Q: Which surface of the target, a PaaI family thioesterase from Alphaproteobacteria, does this minibinder cover?

The target sequence: MQPVHRSVPSKLLKLQHELERPPYNLWLGAKAVSLDETRRTVAISLGFRAELGYHPEEDIFHGGVLAALADIAGYASVAIWSTASTPTISLNVDYLAPARGPELIARASVRRLGRSISRSDIEILANEKLVALARGSFSMQER

The starting binder: SEEEDSEEDKEIIKAIRELLSNLEDEYEEAEKQGHVDEEIIDEFAEMILELKQRSRGGSKRIRRLLDELFNVYMKYEEIQ

Predicted structure:
């Protein structure tokens, strides 16, 4: 049975691998949700837990967590279409609203797959509401 | 010196090792033939994804075994 990732199991596995390969990413715990090969878009989710919180009594994600999620979604969105290493060159994040739990969805869309530099736009939603916008540039380094 | 896996961890480890053994067998056969079946590639990817889900929060040993499984999967997928 193929629930939410009906299209390309190998690409979804590669996306999940990038969410777990670096120790920080494994600790953060983001999960691959879906991908669209035609639009070169990926979606990942992150569940709330106290260590990710900003507020002592409310389930509000810390702004640093949103930046980390955007960074991870962005670089993964270019990495799964390439054999290159894709470290982040720059990331810009606009925080638009409080990011309330229980879950964040980050959608990263590749805008350019260059030979040396790639670009991705990231939207982060909480409860289907846009809470942050980001854009990233990634180095495309041969192995 | 002794580190005891939970019953849940033991079950997951067994499942990973069985899948790894099956994948290694398929890799040997595919290497002799010089090609792989795309349907089989997708089946292994789905099973590995399922195991990663079952083992969220798993031990360091489970993480190491899953890395090994992924590495063999990548070698298998790349046969042409």
């Amino acid at each position: 049975m193929q629930p939410v990732h009906r299209s390309v199991p190998s690409k979804l596995l590669k996306l999940q691998h990038e969410l777990e390969r670096p120790p920080y990413n494994l600790w953060l715990g983001a999960k691959a949700v879906s991908l669209d090969e035609t639009r070169r878009t990926v979606a990942i989710s992150l569940g709330f837990r106290a260590e990710l919180g900003y507020h002592p009594e409310e389930d509000i994600f810390h702004g640093g967590v949103l930046a980390a999620l955007a960074d991870i979604a962005g670089y993964a969105s270019v990495a799964i279409w390439s054999t290159a290493s894709t470290p982040t060159i720059s990331l810009n994040v606009d925080y638009l609203a409080p990011a309330r739990g229980p879950e964040l969805i980050a959608r990263a869309s590749v805008r350019r797959l260059g030979r040396s530099i790639s670009r991705s736009d990231i939207e982060i939603l909480a409860n289907e509401k846009l809470v942050a916008l980001a854009r990233g540039s990634f180095s495309m380094q041969e192995r | 010196s002794e580190e005891e896996d939970s019953e849940e961890d033991k079950e997951i480890i067994k499942a990973i090792r069985e899948l790894l053994s099956n994948l290694e067998d398929e890799y040997e056969e595919a290497e002799k033939q010089g090609h792989v079946d795309e349907e089989i590639i997708d089946e292994f990817a789905e099973m590995i994804l399922e195991l990663k889900q079952r083992s969220r929060g798993g031990s360091k040993r489970i993480r190491r075994l899953l890395d090994e499984l992924f590495n063999v999967y990548m070698k298998y997928e790349e046969i042409q």

A: Mainly a helix near the target's N-terminus. Binder helices 2 and 3 surround its nonpolar P9 and L13, with the charged K14, E20 and K31 toward the edges. All structures and effects here are model predictions, untested by experiment. Each step makes swaps in the template, the best binder so far.

Q: What does M74Y do?

A: It is predicted to impair binding severely. The binder's M74, in helix 3, rests against target K14, and with tyrosine the complex cannot be modelled reliably. A rigid ring may fit poorly where a flexible chain lay.

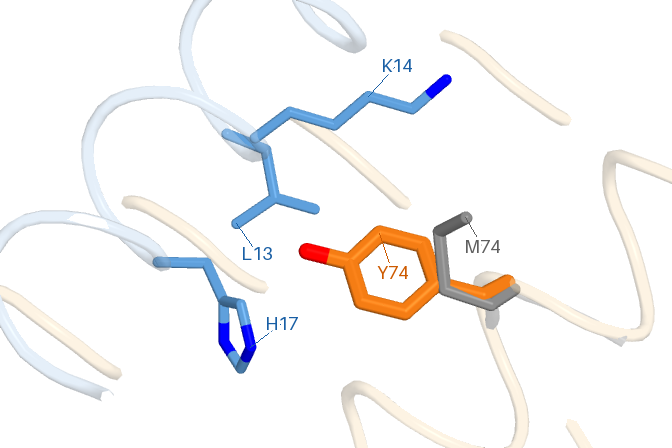
M74Y overlaid on the earlier design's pose near target L13, K14 and H17, with the old side chain gray, the new one orange and target residues blue. Throughout, dashed lines are the polar contacts of just the one model drawn; the discussion ignores those that don't recur across predictions.

Q: And A45S+E46Q, in helix 2?

A: The pair underperforms in silico. Serine keeps alanine's contacts with target P9 and L13 and adds a hydrogen bond to the S10 backbone, but glutamine only grazes P9. The binder gains contacts with target R6, while its R63 loses a salt bridge to target E20. Neither swap can be blamed alone.

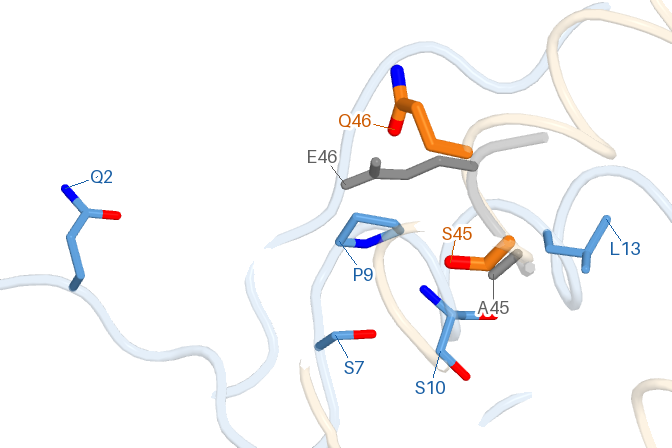
A45S+E46Q with target P9, S10 and L13.

Q: How does L49W fare?

A: The modelled interaction gets much weaker. Tryptophan touches target L12, L13 and Q16 as leucine did, but the binder's A45 loses target L13, and its R63 loses target E20. The bulky ring probably pushes helix 2 out of place.

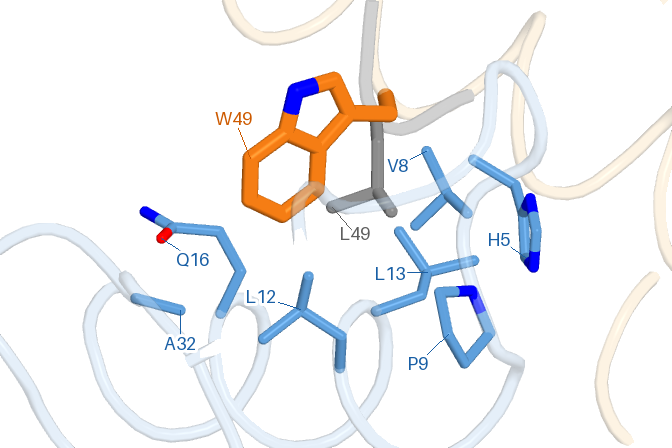
L49W with target L12, L13 and Q16.

Q: What about Y73R?

A: Predicted affinity decreases sharply. The binder's Y73, in helix 3, lies against target L13, and the arginine variant has no dependable placement. A charged group is probably a poor substitute for a ring covering leucine.

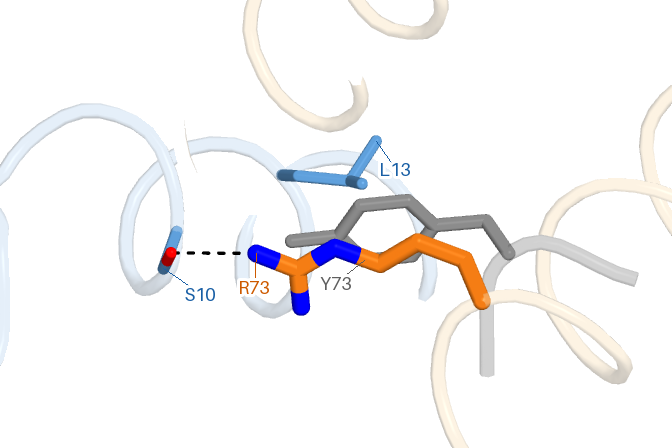
Y73R with target S10 and L13.

Q: And D42W+M74R?

A: It scores far below the template. The binder's D42 touched target P9 and its M74 touched target K14, but the variant's position is uncertain. Arginine might repel K14, or tryptophan might crowd P9; this step cannot separate them.

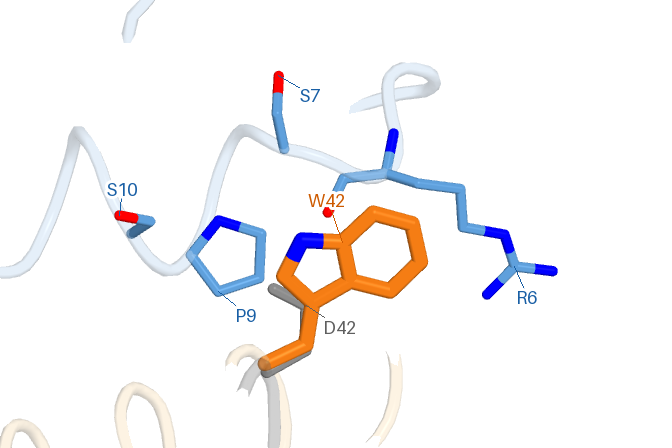
D42W with target S7, P9 and S10.

Q: What happens with K52M?

A: It outperforms the template in silico and replaces it. This helix 2 lysine touched target L13 and formed a salt bridge with E20. Methionine gives up the bridge but lies across L13, Q16 and H17, while the binder's Q53 gains hydrogen bonds to target Q16 and the A32 backbone. An uncharged chain seems to settle better along this helix face.

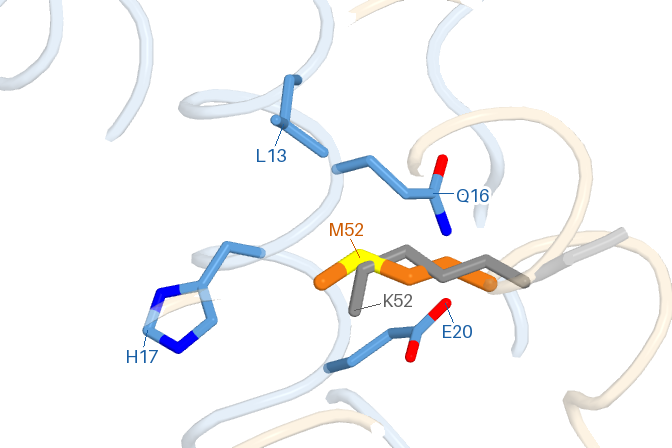
K52M with target L13, Q16, H17 and E20.

Q: What about L49M+E77K?

A: Predicted affinity decreases steeply. Methionine keeps target L12 and L13 but loses Q16. In this template, binder E77 touches target R6, hydrogen-bonds to S10 and forms a salt bridge with K14; lysine retains only a contact with S10. A positive charge between R6 and K14 is a plausible cause, though it is not isolated.

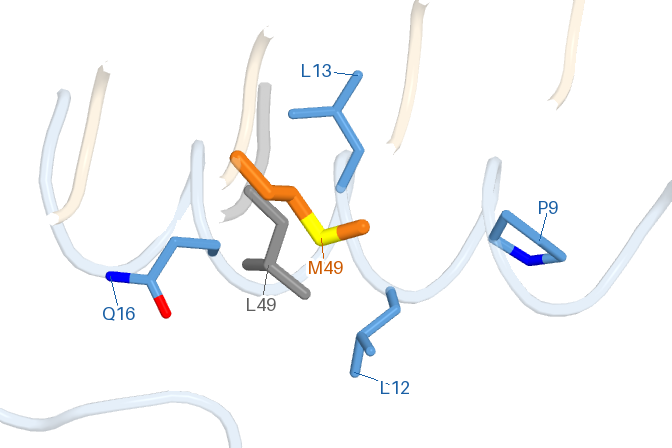
L49M with target L12, L13 and Q16.

Q: And I48L+Q53F?

A: The modelled interaction gets weaker. Leucine touches target L13 as isoleucine did. Phenylalanine lies against target Q16 and K31 but cannot make glutamine's hydrogen bonds to Q16 and the A32 backbone, which may be what costs the pair.

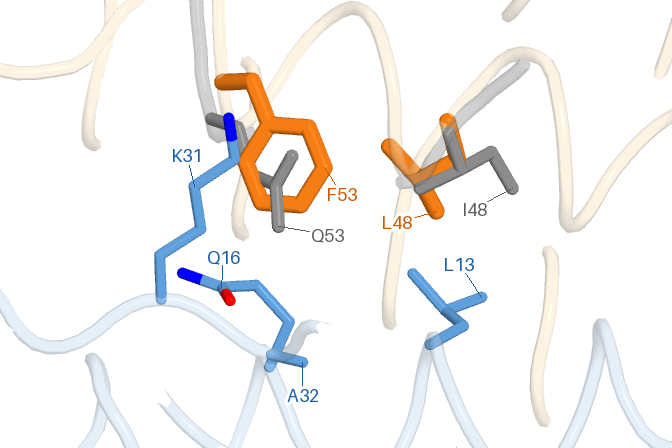
I48L+Q53F with target L13, Q16, K31 and A32.

Q: How does L49V+F70Y do?

A: It is predicted to improve binding and becomes the template. The smaller valine keeps target L13 while releasing L12 and Q16. Tyrosine, in helix 3, meets target L13 and H17 just as phenylalanine did. These contacts do not explain the gain or show which swap provides it.

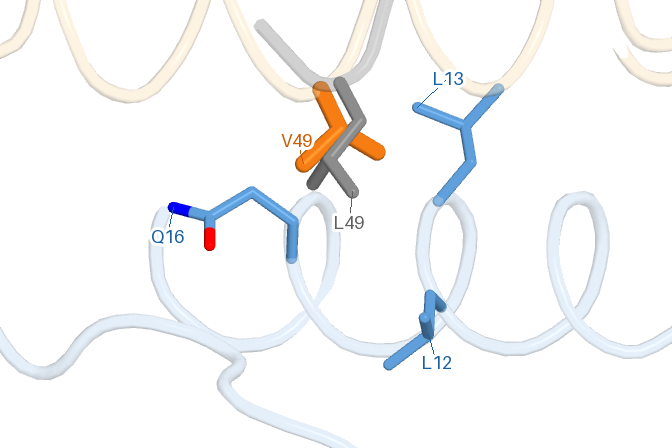
L49V with target L12, L13 and Q16.

Q: And E46L+R56Q?

A: Predicted affinity increases, and both swaps carry forward. Leucine offers target P9 a nonpolar partner in place of glutamate. In the binder's loop, R56 had come to form a salt bridge with target E20 and hydrogen bonds to the L19, N25 and A30 backbones. Glutamine hydrogen-bonds to E20 and the A30 backbone and nestles against L26, G29 and K31. A neutral group may suit a spot flanked by opposite charges, but either swap could be responsible.

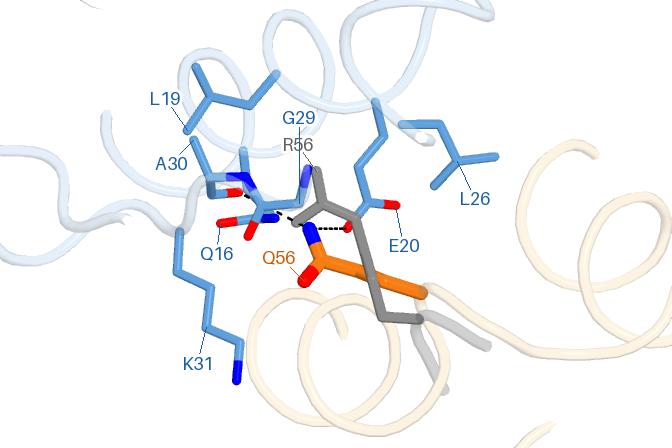
R56Q with target E20, L26, G29, A30 and K31.

Q: What does I48F+Q53V do?

A: It scores below the template. Phenylalanine still meets target L13, though the binder's M52 loses that contact. Valine touches target Q16 and K31 without glutamine's hydrogen bonds. That loss recalls the Q53F variant, but again position 48 changes too.

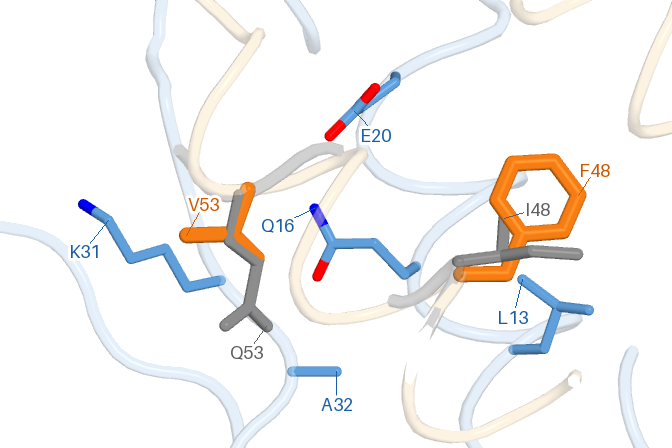
I48F+Q53V with target L13, Q16, K31 and A32.

Q: And I48M+E78M?

A: Predicted affinity is about unchanged, so the template stays. Methionine at 48 takes over the contact with target L13, suggesting some latitude there. The binder's E78 only brushed target V4, and its replacement makes no lasting contact.

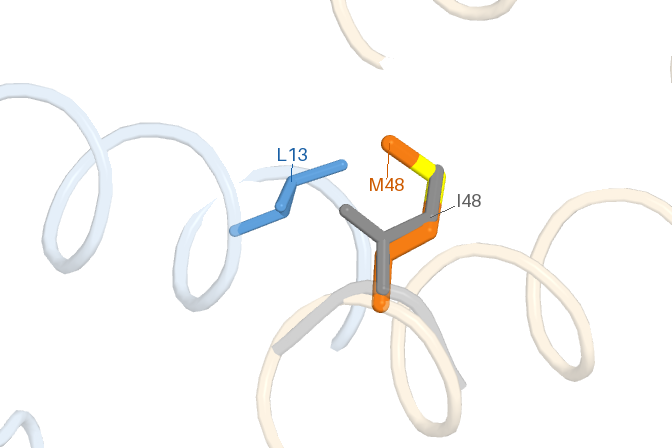
I48M with target L13.

Q: What about Q56W?

A: It scores level with the template and is not kept. Glutamine's hydrogen bonds to target E20 and A30 disappear, while tryptophan bonds to the L26 backbone and leans on G29 and the target's R49. This loop position apparently has alternative ways to engage.

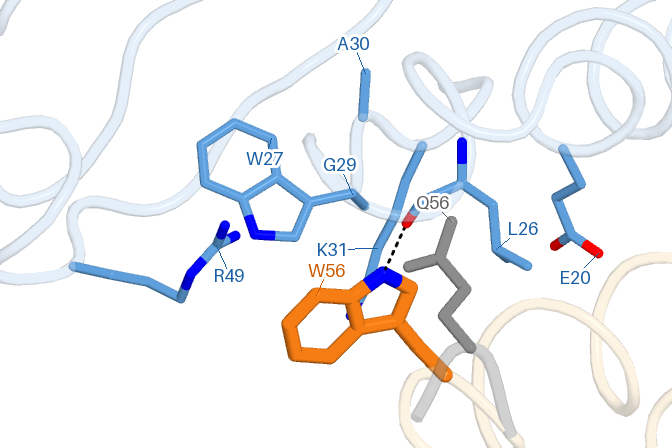
Q56W with target E20, L26, G29, A30 and R49.

Q: And Q53D?

A: It underperforms badly in silico. Aspartate gains a salt bridge with target K31 but loses Q16 and the hydrogen bond to the A32 backbone. It is shorter than glutamine and cannot donate hydrogen bonds, and an exposed charge pair is probably poor compensation.

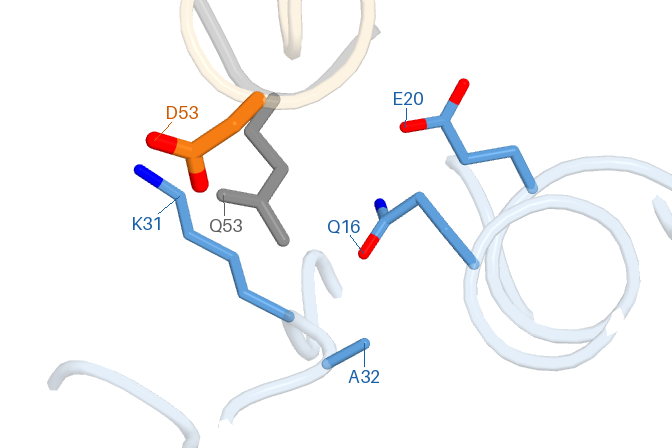
Q53D with target Q16, K31 and A32.

Q: How does A45W+Q56M fare?

A: The modelled interaction gets far weaker, with no trustworthy arrangement of the complex. The binder's A45 sits close against target P9 and L13, likely leaving no room for tryptophan. Methionine also lacks Q56's hydrogen-bonding amide, so the blame is uncertain.

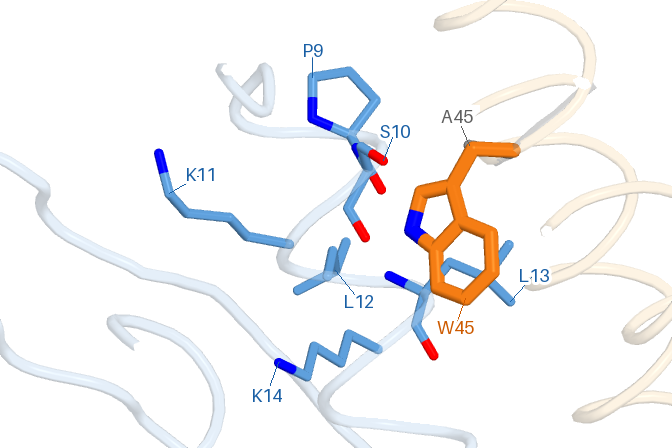
A45W overlaid on the earlier design's pose near target P9, S10 and L13.

Q: What about L46Q+M52K?

A: The pair is predicted to impair binding. Glutamine still touches target P9. Lysine keeps methionine's current contacts with target L13, Q16 and E20 and adds a salt bridge to E20, but the binder's Q56 and R63 lose their bonds to that glutamate. Lysine may be competing with them, which fits the earlier K52M result, although L46Q could contribute.

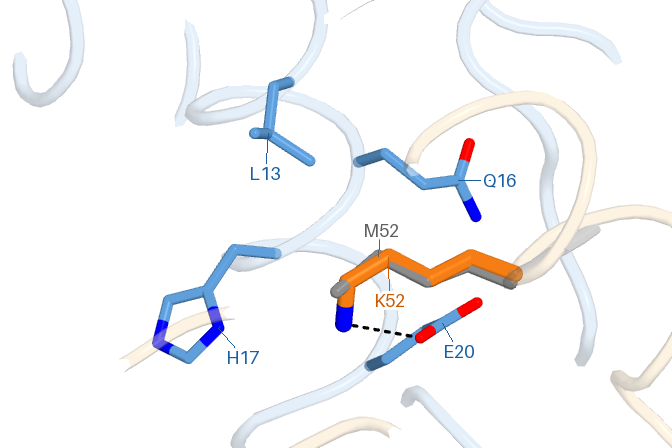
M52K with target L13, Q16, H17 and E20.

Q: And A45D+Q80L?

A: Predicted affinity decreases greatly. Aspartate trades target P9 for S10 and hydrogen-bonds to the L13 backbone, while the binder's D42, L46 and Y73 lose their links to target S7, P9 and S10, respectively. The binder's terminal Q80 only skimmed target V4, and leucine finds no stable partner, so a charge in alanine's snug site is the likelier cause.

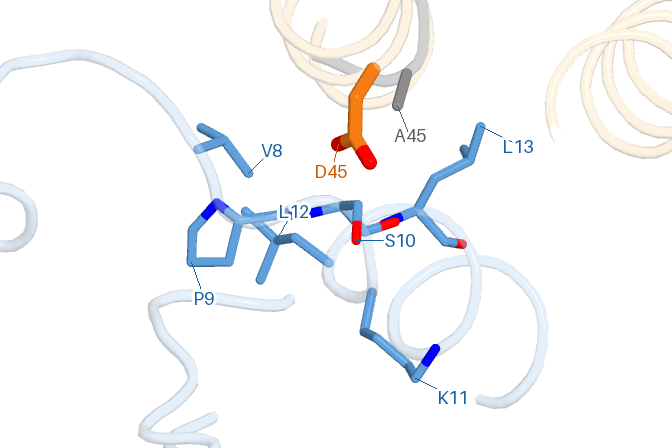
A45D with target P9, S10 and L13.

Q: What does V49K+R63H do?

A: It scores far below the template, and its placement is unreliable. Lysine puts a charge where valine met target L13. Histidine is shorter than arginine and mostly neutral, so it is unlikely to keep the salt bridge to target E20 and may lose L26 too. Either could be damaging.

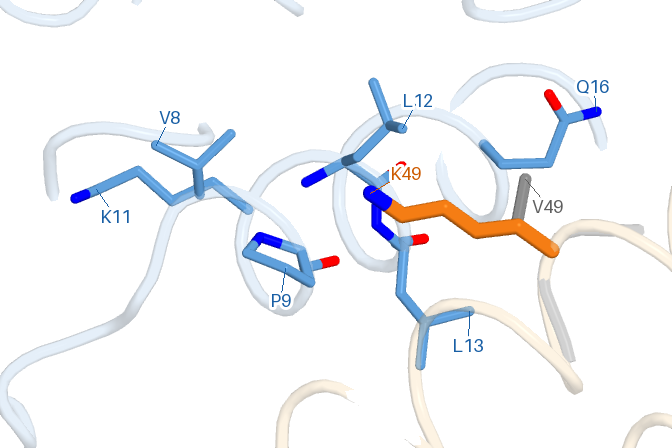
V49K overlaid on the earlier design's pose near target L12, L13 and Q16.

Q: Which design is best overall?

A: The one carrying E46L+L49V+K52M+R56Q+F70Y. It far outperforms the starting binder in silico, with a confidently predicted interface.

Its sequence: SEEEDSEEDKEIIKAIRELLSNLEDEYEEAEKQGHVDEEIIDEFALMIVELMQRSQGGSKRIRRLLDELYNVYMKYEEIQ

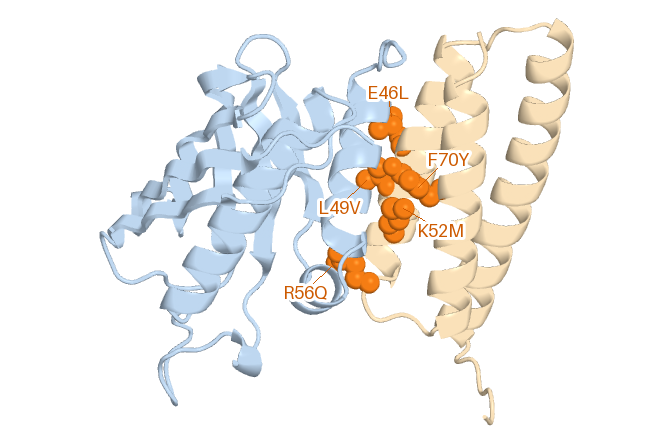
The final complex, with the target pale blue, the binder pale orange and side chains that differ from the start as orange spheres.

Q: So what does this target want from a binder?

A: The predictions favor a close-fitting, mostly nonpolar cover for target P9 and L13. On the binder, that means a tiny residue at 45, modest hydrophobic ones at 46, 48 and 49, methionine at 52, and aromatic rings at 70 and 73, with methionine retained at 74.

Around that core, they favor polar partners: binder Q53 for target Q16 and the A32 backbone, R63 for E20, D42 for S7, and E77 for R6 and S10. Binder position 56 accepts glutamine or tryptophan. Several of these preferences rest only on paired swaps.

They argue against tryptophan at binder position 49, tyrosine at 74, arginine at 73 and aspartate at 53, and more tentatively against bulk or charge at 45 and a positive charge at 77. A salt bridge is no sure gain: at 52 and 53, uncharged side chains are predicted to bind better.